The target is a DUF4404 family protein from a Chloroflexota bacterium: MNKQQLHEKLEQLHAELQQAQTVDAGERELLRSLMKDIQELLDRPGDASAHQYHSLGERLSAALLRFELSHPALTASIAQAIDGLNRIGI

The starting binder is a nanobody of 118 residues: QVQLQESGGGLVQAGGSLRLSCAASGTISGIVIMGWYRQAPGKERELVAGITRGGTIQYADSVKSRFTISRDNAKNTVYLQMNSLKPEDTAVYYCAALVIYGGLKKYWGQGTQVTVSS

The site is mostly helical, with the target's hydrophobic Leu64, Leu65, Ala79 and Ile82 alongside its acidic Glu58, Glu68 and Asp83. At the outset, the binder's CDR1 loop rests on the leucines, CDR2 hydrogen-bonds to Glu58, and CDR3 covers Ala79 and Ile82 and forms a salt bridge with Glu68. Numbering runs sequentially along each chain, without an antibody scheme. Every structure here is computed, and every outcome comes from comparing predicted interfaces rather than from measurement.

Does mutating Gly55 to Leu and Thr56 to Ile, in the binder's CDR2, leave binding unchanged? No, predicted binding goes down, and the start remains the running best. Ile56 lies against target Glu58 and Ala62 but lacks the hydroxyl with which threonine can hydrogen-bond to Glu58, while Leu55 finds no lasting partner. The lost bond is a plausible cost, though either mutation could be responsible.

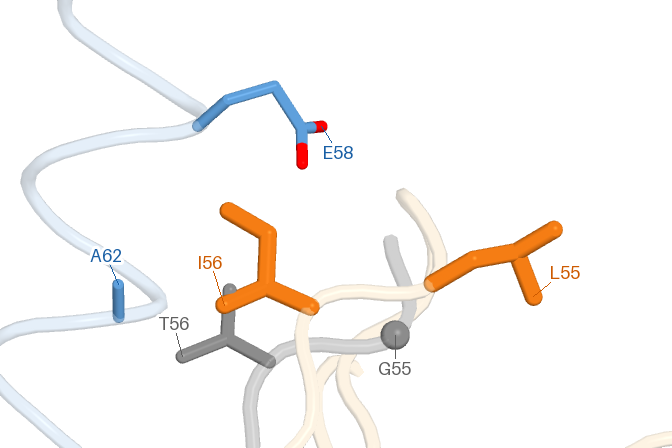
Thr56 to Ile and Gly55 to Leu, with old side chains in gray, new ones in orange, and target Glu58 and Ala62 in blue. In every panel, a dashed line is a polar contact in that particular model; only those that persist from model to model count as bonds in the text.

Would you expect Ile31 to Asn in CDR1, with Lys106 to Arg in CDR3, to help this binder engage the target? Yes, it is predicted to help, and both enter the running best. Ile31 has no stable contact, whereas the amide of Asn31 can hydrogen-bond, here to target Ser61. Arg106 preserves the salt bridge with target Glu68. The gain may come from the new bond, arginine's broader charged group, or both.

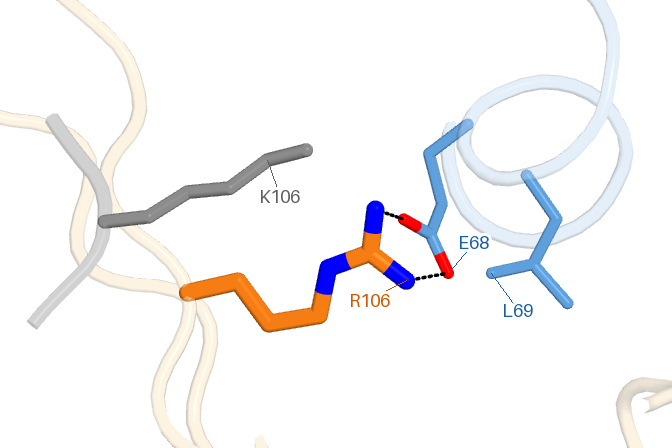
Lys106 to Arg, beside target Glu68 and Leu69.

What's the verdict on Gly50 to Leu in CDR2 and Leu104 to Ser in CDR3? Unfavorable: much weaker predicted binding, so neither is kept. Gly50 only grazes target Leu65, as Leu104 does target Thr75 and Ala79. The mutant cannot be placed reliably on the target, so its contacts offer no explanation.

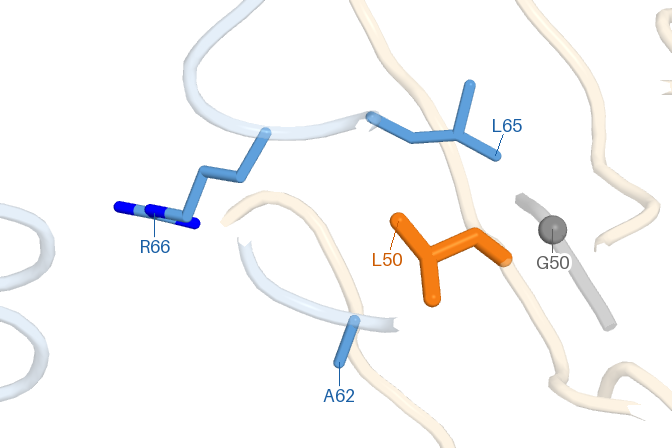
Gly50 to Leu, with target Ala62, Leu65 and Arg66.

Do Thr56 to Ser and Gln58 to Leu, both in CDR2, leave binding unchanged? Yes, the prediction is about the same, and the running best stands. Ser56 retains a hydroxyl and hydrogen-bonds to target Glu58. Leu58 touches target Leu65 and Arg66, where glutamine touches Ala62 and Arg66. Some framework packing disappears, perhaps offsetting any gain.

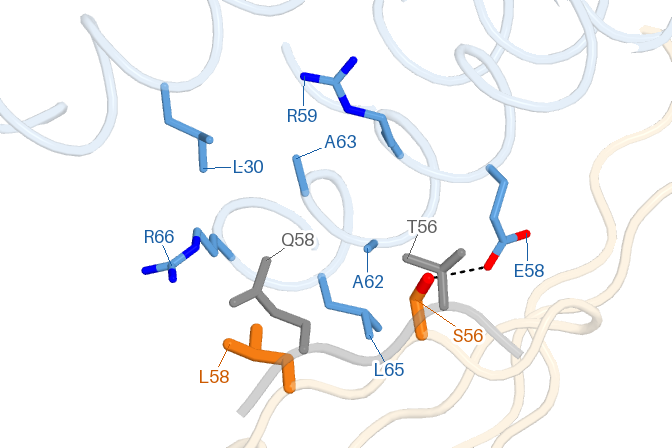
Gln58 to Leu and Thr56 to Ser, with target residues including Glu58, Ala62, Leu65 and Arg66.

Should Leu98 to Arg and Pro in place of Arg106, both in CDR3, help engagement? No, the pair is predicted to hinder it and is dropped. Leu98 rests against target Glu68; Arg98 forms a salt bridge with it and reaches target Leu64. Pro106, however, gives up its own bridge to Glu68. Relocating the charge apparently does not compensate, and proline may also constrain the loop.

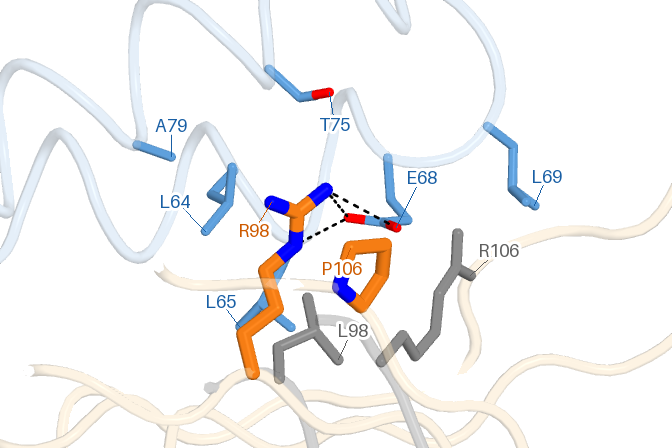
Leu98 to Arg and Arg106 to Pro, with target residues including Leu64, Leu65 and Glu68.

What's the verdict on the CDR3 mutations Leu98 to Ile and Tyr101 to Phe? Unfavorable: modelled binding is weaker, and neither carries forward. Packing at position 98 shifts from target Glu68 to Leu64, while either ring at 101 only brushes target Asp83. Isoleucine branches right beside the backbone, which may suit this spot poorly, but the contacts give no clear cause.

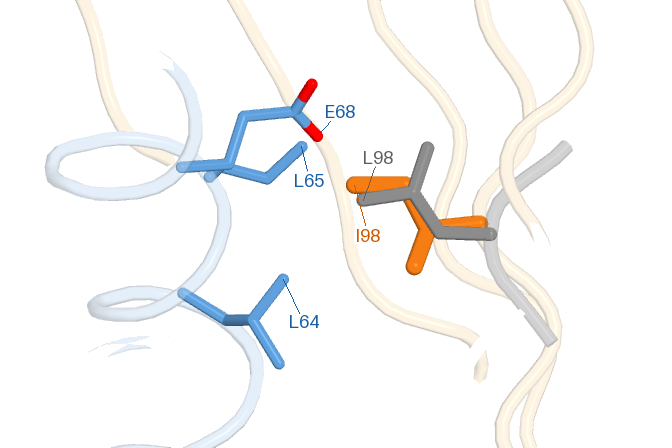
Leu98 to Ile, beside target Leu64, Leu65 and Glu68.

Does Ile57 to Trp in CDR2, with Arg106 to Lys in CDR3, leave binding unchanged? No, computed binding falls, so the running best holds. Neither residue at 57 engages the target steadily, and Lys106 still bridges to target Glu68. Framework Trp108 loses its packing against target Leu69, hinting at an indirect effect of either mutation.

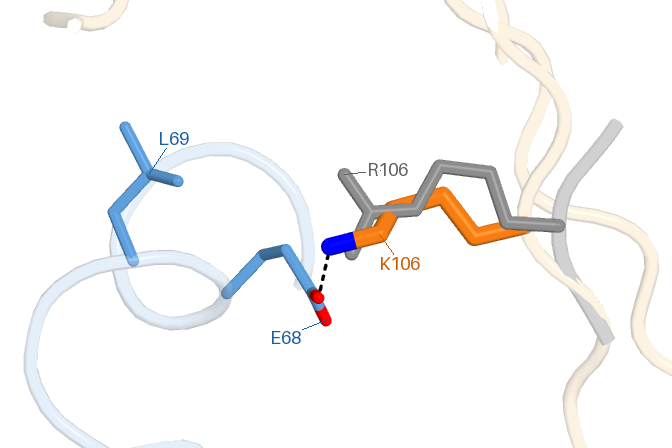
Arg106 to Lys, beside target Glu68 and Leu69.

Would you expect Gly54 to Leu in CDR2 and Leu98 to Val in CDR3 to help? No, they should greatly hinder engagement in the model, and both are discarded. Leu54 leans on target His54 and Glu58, but glycine's backbone hydrogen bond to Glu58 is gone. Val98 only skims target Leu64, Leu65 and Glu68, suggesting that it is too short to replace leucine.

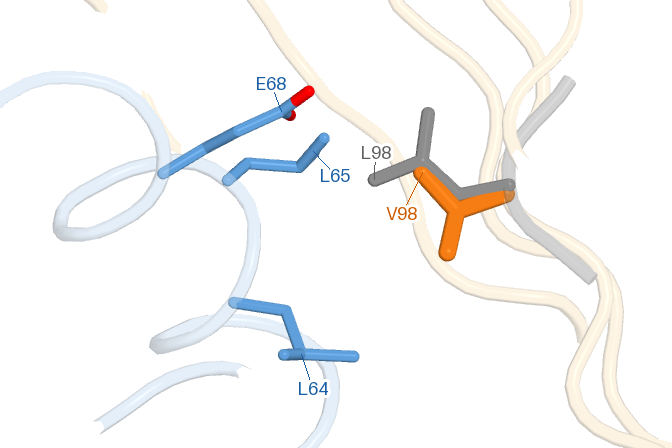
Leu98 to Val, with target Leu64, Leu65 and Glu68.

What's the binding verdict on Gly54 to Asp and Gln58 to Glu in CDR2? Favorable: stronger predicted binding, and both join the running best. The binder's new Glu58 turns a packing contact with target Arg66 into a salt bridge, and Asp54 hydrogen-bonds to target His54. Together these seem to outweigh placing Asp54 near the like charge of target Glu58 and losing the bond from Asn31 to target Ser61.

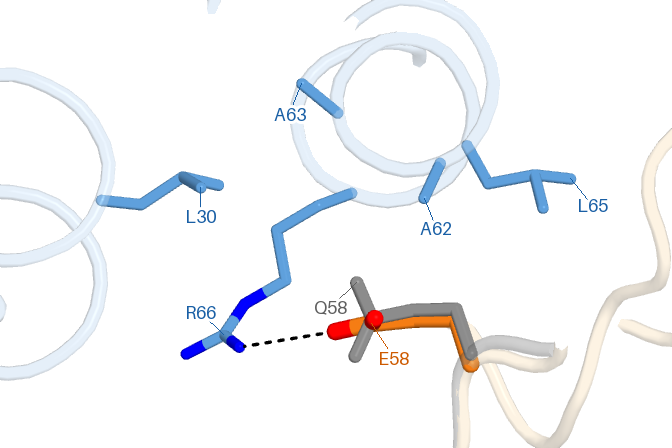
Gln58 to Glu, with target residues including Ala62, Leu65 and Arg66.

Is binding unchanged by Thr52 to Val in CDR2 and Leu98 to Val in CDR3? No, it is predicted to fall sharply, and neither stays. Val52 resembles threonine in shape and still touches target Ser61, but without a hydroxyl it loses the hydrogen bond to target Glu58. Leu98 now covers target Leu64 and Leu65 in the running best, whereas Val98 reaches only Leu64. Both losses may matter.

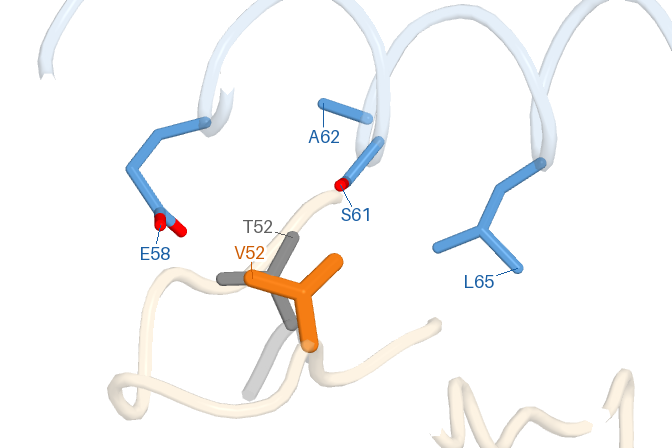
Thr52 to Val, with target Glu58, Ser61, Ala62 and Leu65.

Would Gly55 to His in CDR2, paired with Leu98 to Val, help the binder engage? No, predicted engagement is far poorer, and the pair is set aside. His55, like glycine, hardly meets target Glu58. Val98 keeps target Leu65 but lets go of Leu64, and CDR3 loses hydrogen bonds to target Asp83 and Thr75. Valine's poor showing with different partners suggests that position 98 needs more reach.

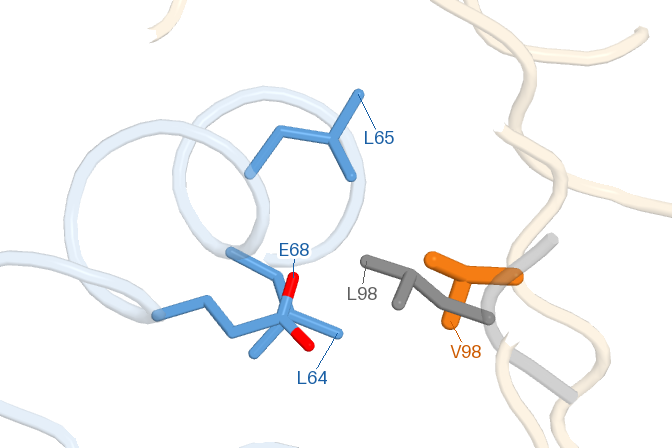
Leu98 to Val, beside target Leu64, Leu65 and Glu68.

What's the verdict on Gly50 to Arg in CDR2 and Tyr101 to Pro in CDR3? Unfavorable: far weaker computed binding, leaving the running best as it is. The original residues lightly touch target Leu65 and Asp83, respectively, and the mutant has no dependable placement to inspect. As with leucine, position 50 may lack room for a large side chain, though proline could also distort CDR3.

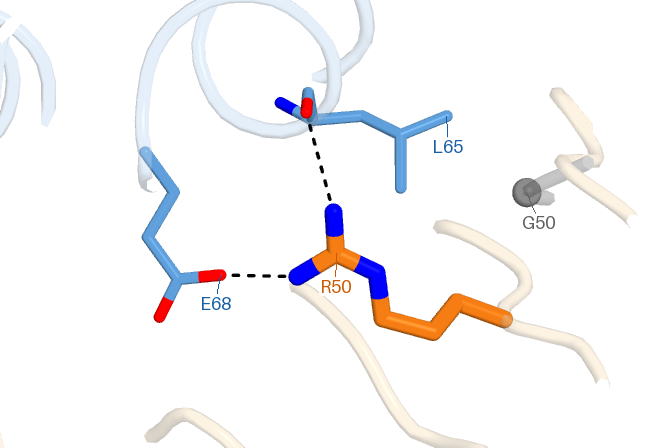
Gly50 to Arg, with target Leu65 and Glu68.

Do Leu98 to Met and Leu104 to Tyr, both in CDR3, leave binding unchanged? No, predicted binding goes up, making this the running best. Long, flexible Met98 maintains the packing against target Leu64 and Leu65. Tyr104 keeps leucine's contacts with target Leu64 and Ala79, extends to Thr75 and Glu68, and hydrogen-bonds to Glu68. A ring tipped with a hydroxyl seems well suited to this partly hydrophobic, partly acidic surface, although the round does not separate the mutations.

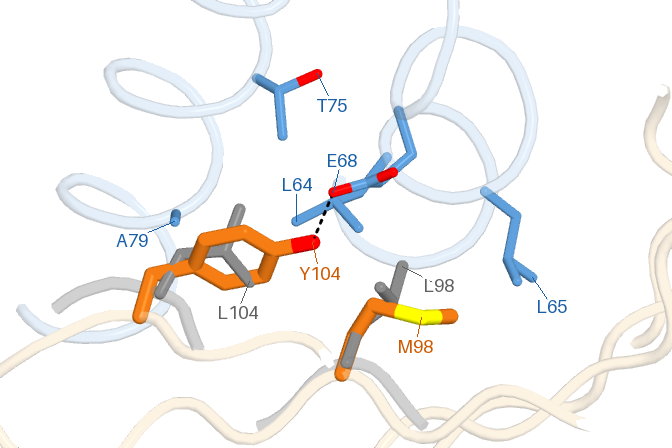
Leu104 to Tyr and Leu98 to Met, with target Leu64, Leu65, Glu68, Thr75 and Ala79.

Would you expect Asn31 to Ile in CDR1 and Tyr104 to Leu in CDR3 to help? No, restoring these starting residues is predicted to hinder binding badly, so neither returns. In the running best, Asn31 lies against target Ile82 and hydrogen-bonds to Asn86; isoleucine does neither. Leu104 holds only target Leu64 out of tyrosine's broad footprint. Both positions appear to benefit from combining packing with a polar group.

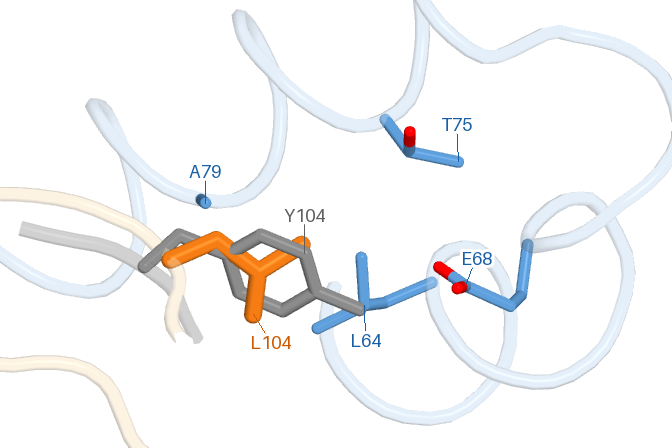
Tyr104 to Leu, with target Leu64, Glu68, Thr75 and Ala79.

What's the verdict on Asp54 to Ala in CDR2 and Ile100 to Val in CDR3? Unfavorable: modelled binding is much weaker, and both are dropped. Ala54 loses aspartate's hydrogen bonds to target His54 and Glu58. Val100 still meets target Ile82 and Asp83 but no longer Ala79. The binder's Asn31 and Arg53 also lose their bonds to target Asn86, so trimming these side chains may loosen neighboring contacts.

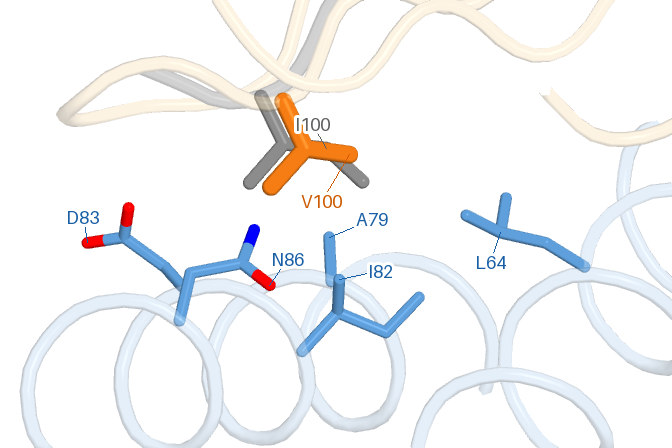
Ile100 to Val, with target Leu64, Ala79, Ile82, Asp83 and Asn86.

Does binding stay the same with Arg53 to Met in CDR2 and Arg106 to Lys in CDR3? No, it drops steeply in the prediction, and both arginines remain. Arg53 hydrogen-bonds to target Asn86 and the backbone of Ile90, while methionine, with no side-chain donor, finds no steady contact. Lys106 retains the packing and salt bridge with target Glu68. The visible losses point toward position 53, but lysine may contribute.

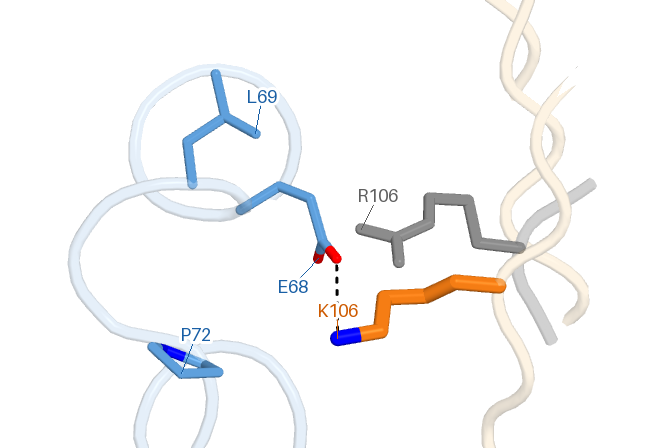
Arg106 to Lys, with target Glu68, Leu69 and Pro72.

Should Tyr104 to Ser and Arg106 to Leu, in CDR3, help engagement? No, they are predicted to hinder it severely, and neither is adopted. Little Ser104 replaces the ring's packing and hydrogen bond with a faint touch on target Ala79. Leu106 still lies against target Glu68 but has no charge to pair with it. Depriving that glutamate of these polar partners is probably costly.

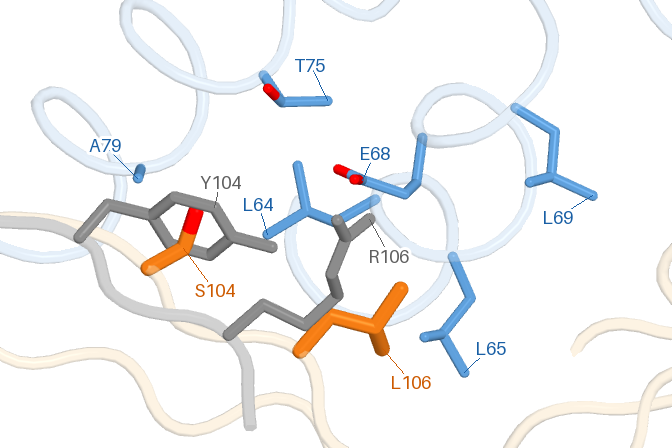
Tyr104 to Ser and Arg106 to Leu, with target residues including Leu64, Glu68, Thr75 and Ala79.

What's the verdict on Tyr104 to Ala and Arg106 to Lys in the same loop? Unfavorable: far weaker predicted binding, and the running best stands. Lys106 preserves the salt bridge with target Glu68, but Ala104 scarcely reaches target Ala79, and Met98 slips off target Leu65. Keeping a positive charge at 106 seems insufficient when the ring at 104 is missing.

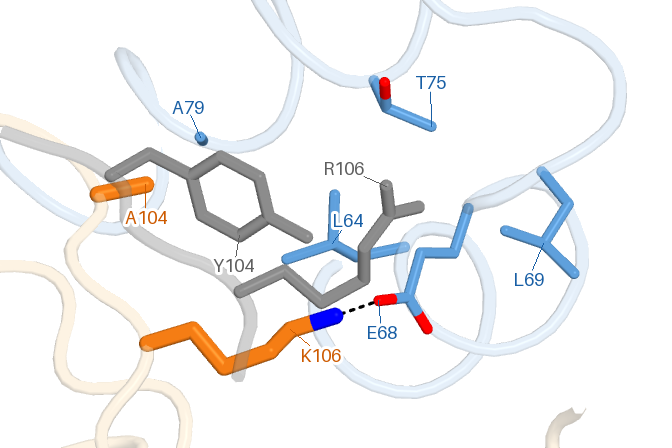
Tyr104 to Ala and Arg106 to Lys, with target Leu64, Glu68, Leu69, Thr75 and Ala79.

The best design overall carries Ile31 to Asn, Gly54 to Asp, Gln58 to Glu, Leu98 to Met, Leu104 to Tyr and Lys106 to Arg. Its interface is modelled with confidence, and it is predicted to bind far better than the start: QVQLQESGGGLVQAGGSLRLSCAASGTISGNVIMGWYRQAPGKERELVAGITRDGTIEYADSVKSRFTISRDNAKNTVYLQMNSLKPEDTAVYYCAAMVIYGGYKRYWGQGTQVTVSS

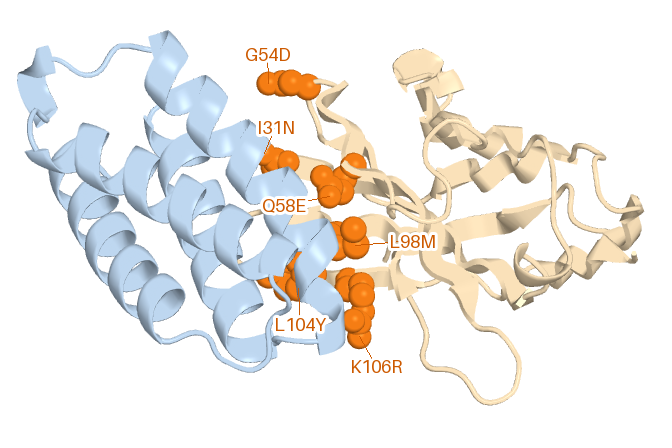
The final complex, with the target in pale blue, the binder in pale orange, and side chains that differ from the start as orange spheres.

So what does this target want from a binder? Because the mutations come in pairs, each preference is an inference. In CDR3, the predictions favor hydrophobic side chains with reach: Met98 over target Leu64 and Leu65, and Ile100 across target Ala79, Ile82 and Asp83. They also favor Tyr104, which combines broad packing with a hydrogen bond to target Glu68, and Arg106, which pairs with that glutamate's charge. Ile33 in CDR1 and framework Tyr37, Arg45, Leu47 and Trp108 add packing on the target's leucines, though none is tested by mutation.

Elsewhere in CDR1 and CDR2, the predictions favor hydrogen bonding: Asn31 and Arg53 toward target Asn86, Asp54 toward target His54, and hydroxyls at 52 and 56 toward target Glu58. The case for the binder's own Glu58 is less certain, since its salt bridge with target Arg66 does not appear in the final interface.

The predictions disfavor designs with bulky replacements for Gly50 or Gly55, valine or isoleucine at 98, smaller side chains at 100 or 104, or a substitute for Arg106. They also argue against giving up a hydrogen bond or salt bridge for a purely hydrophobic side chain.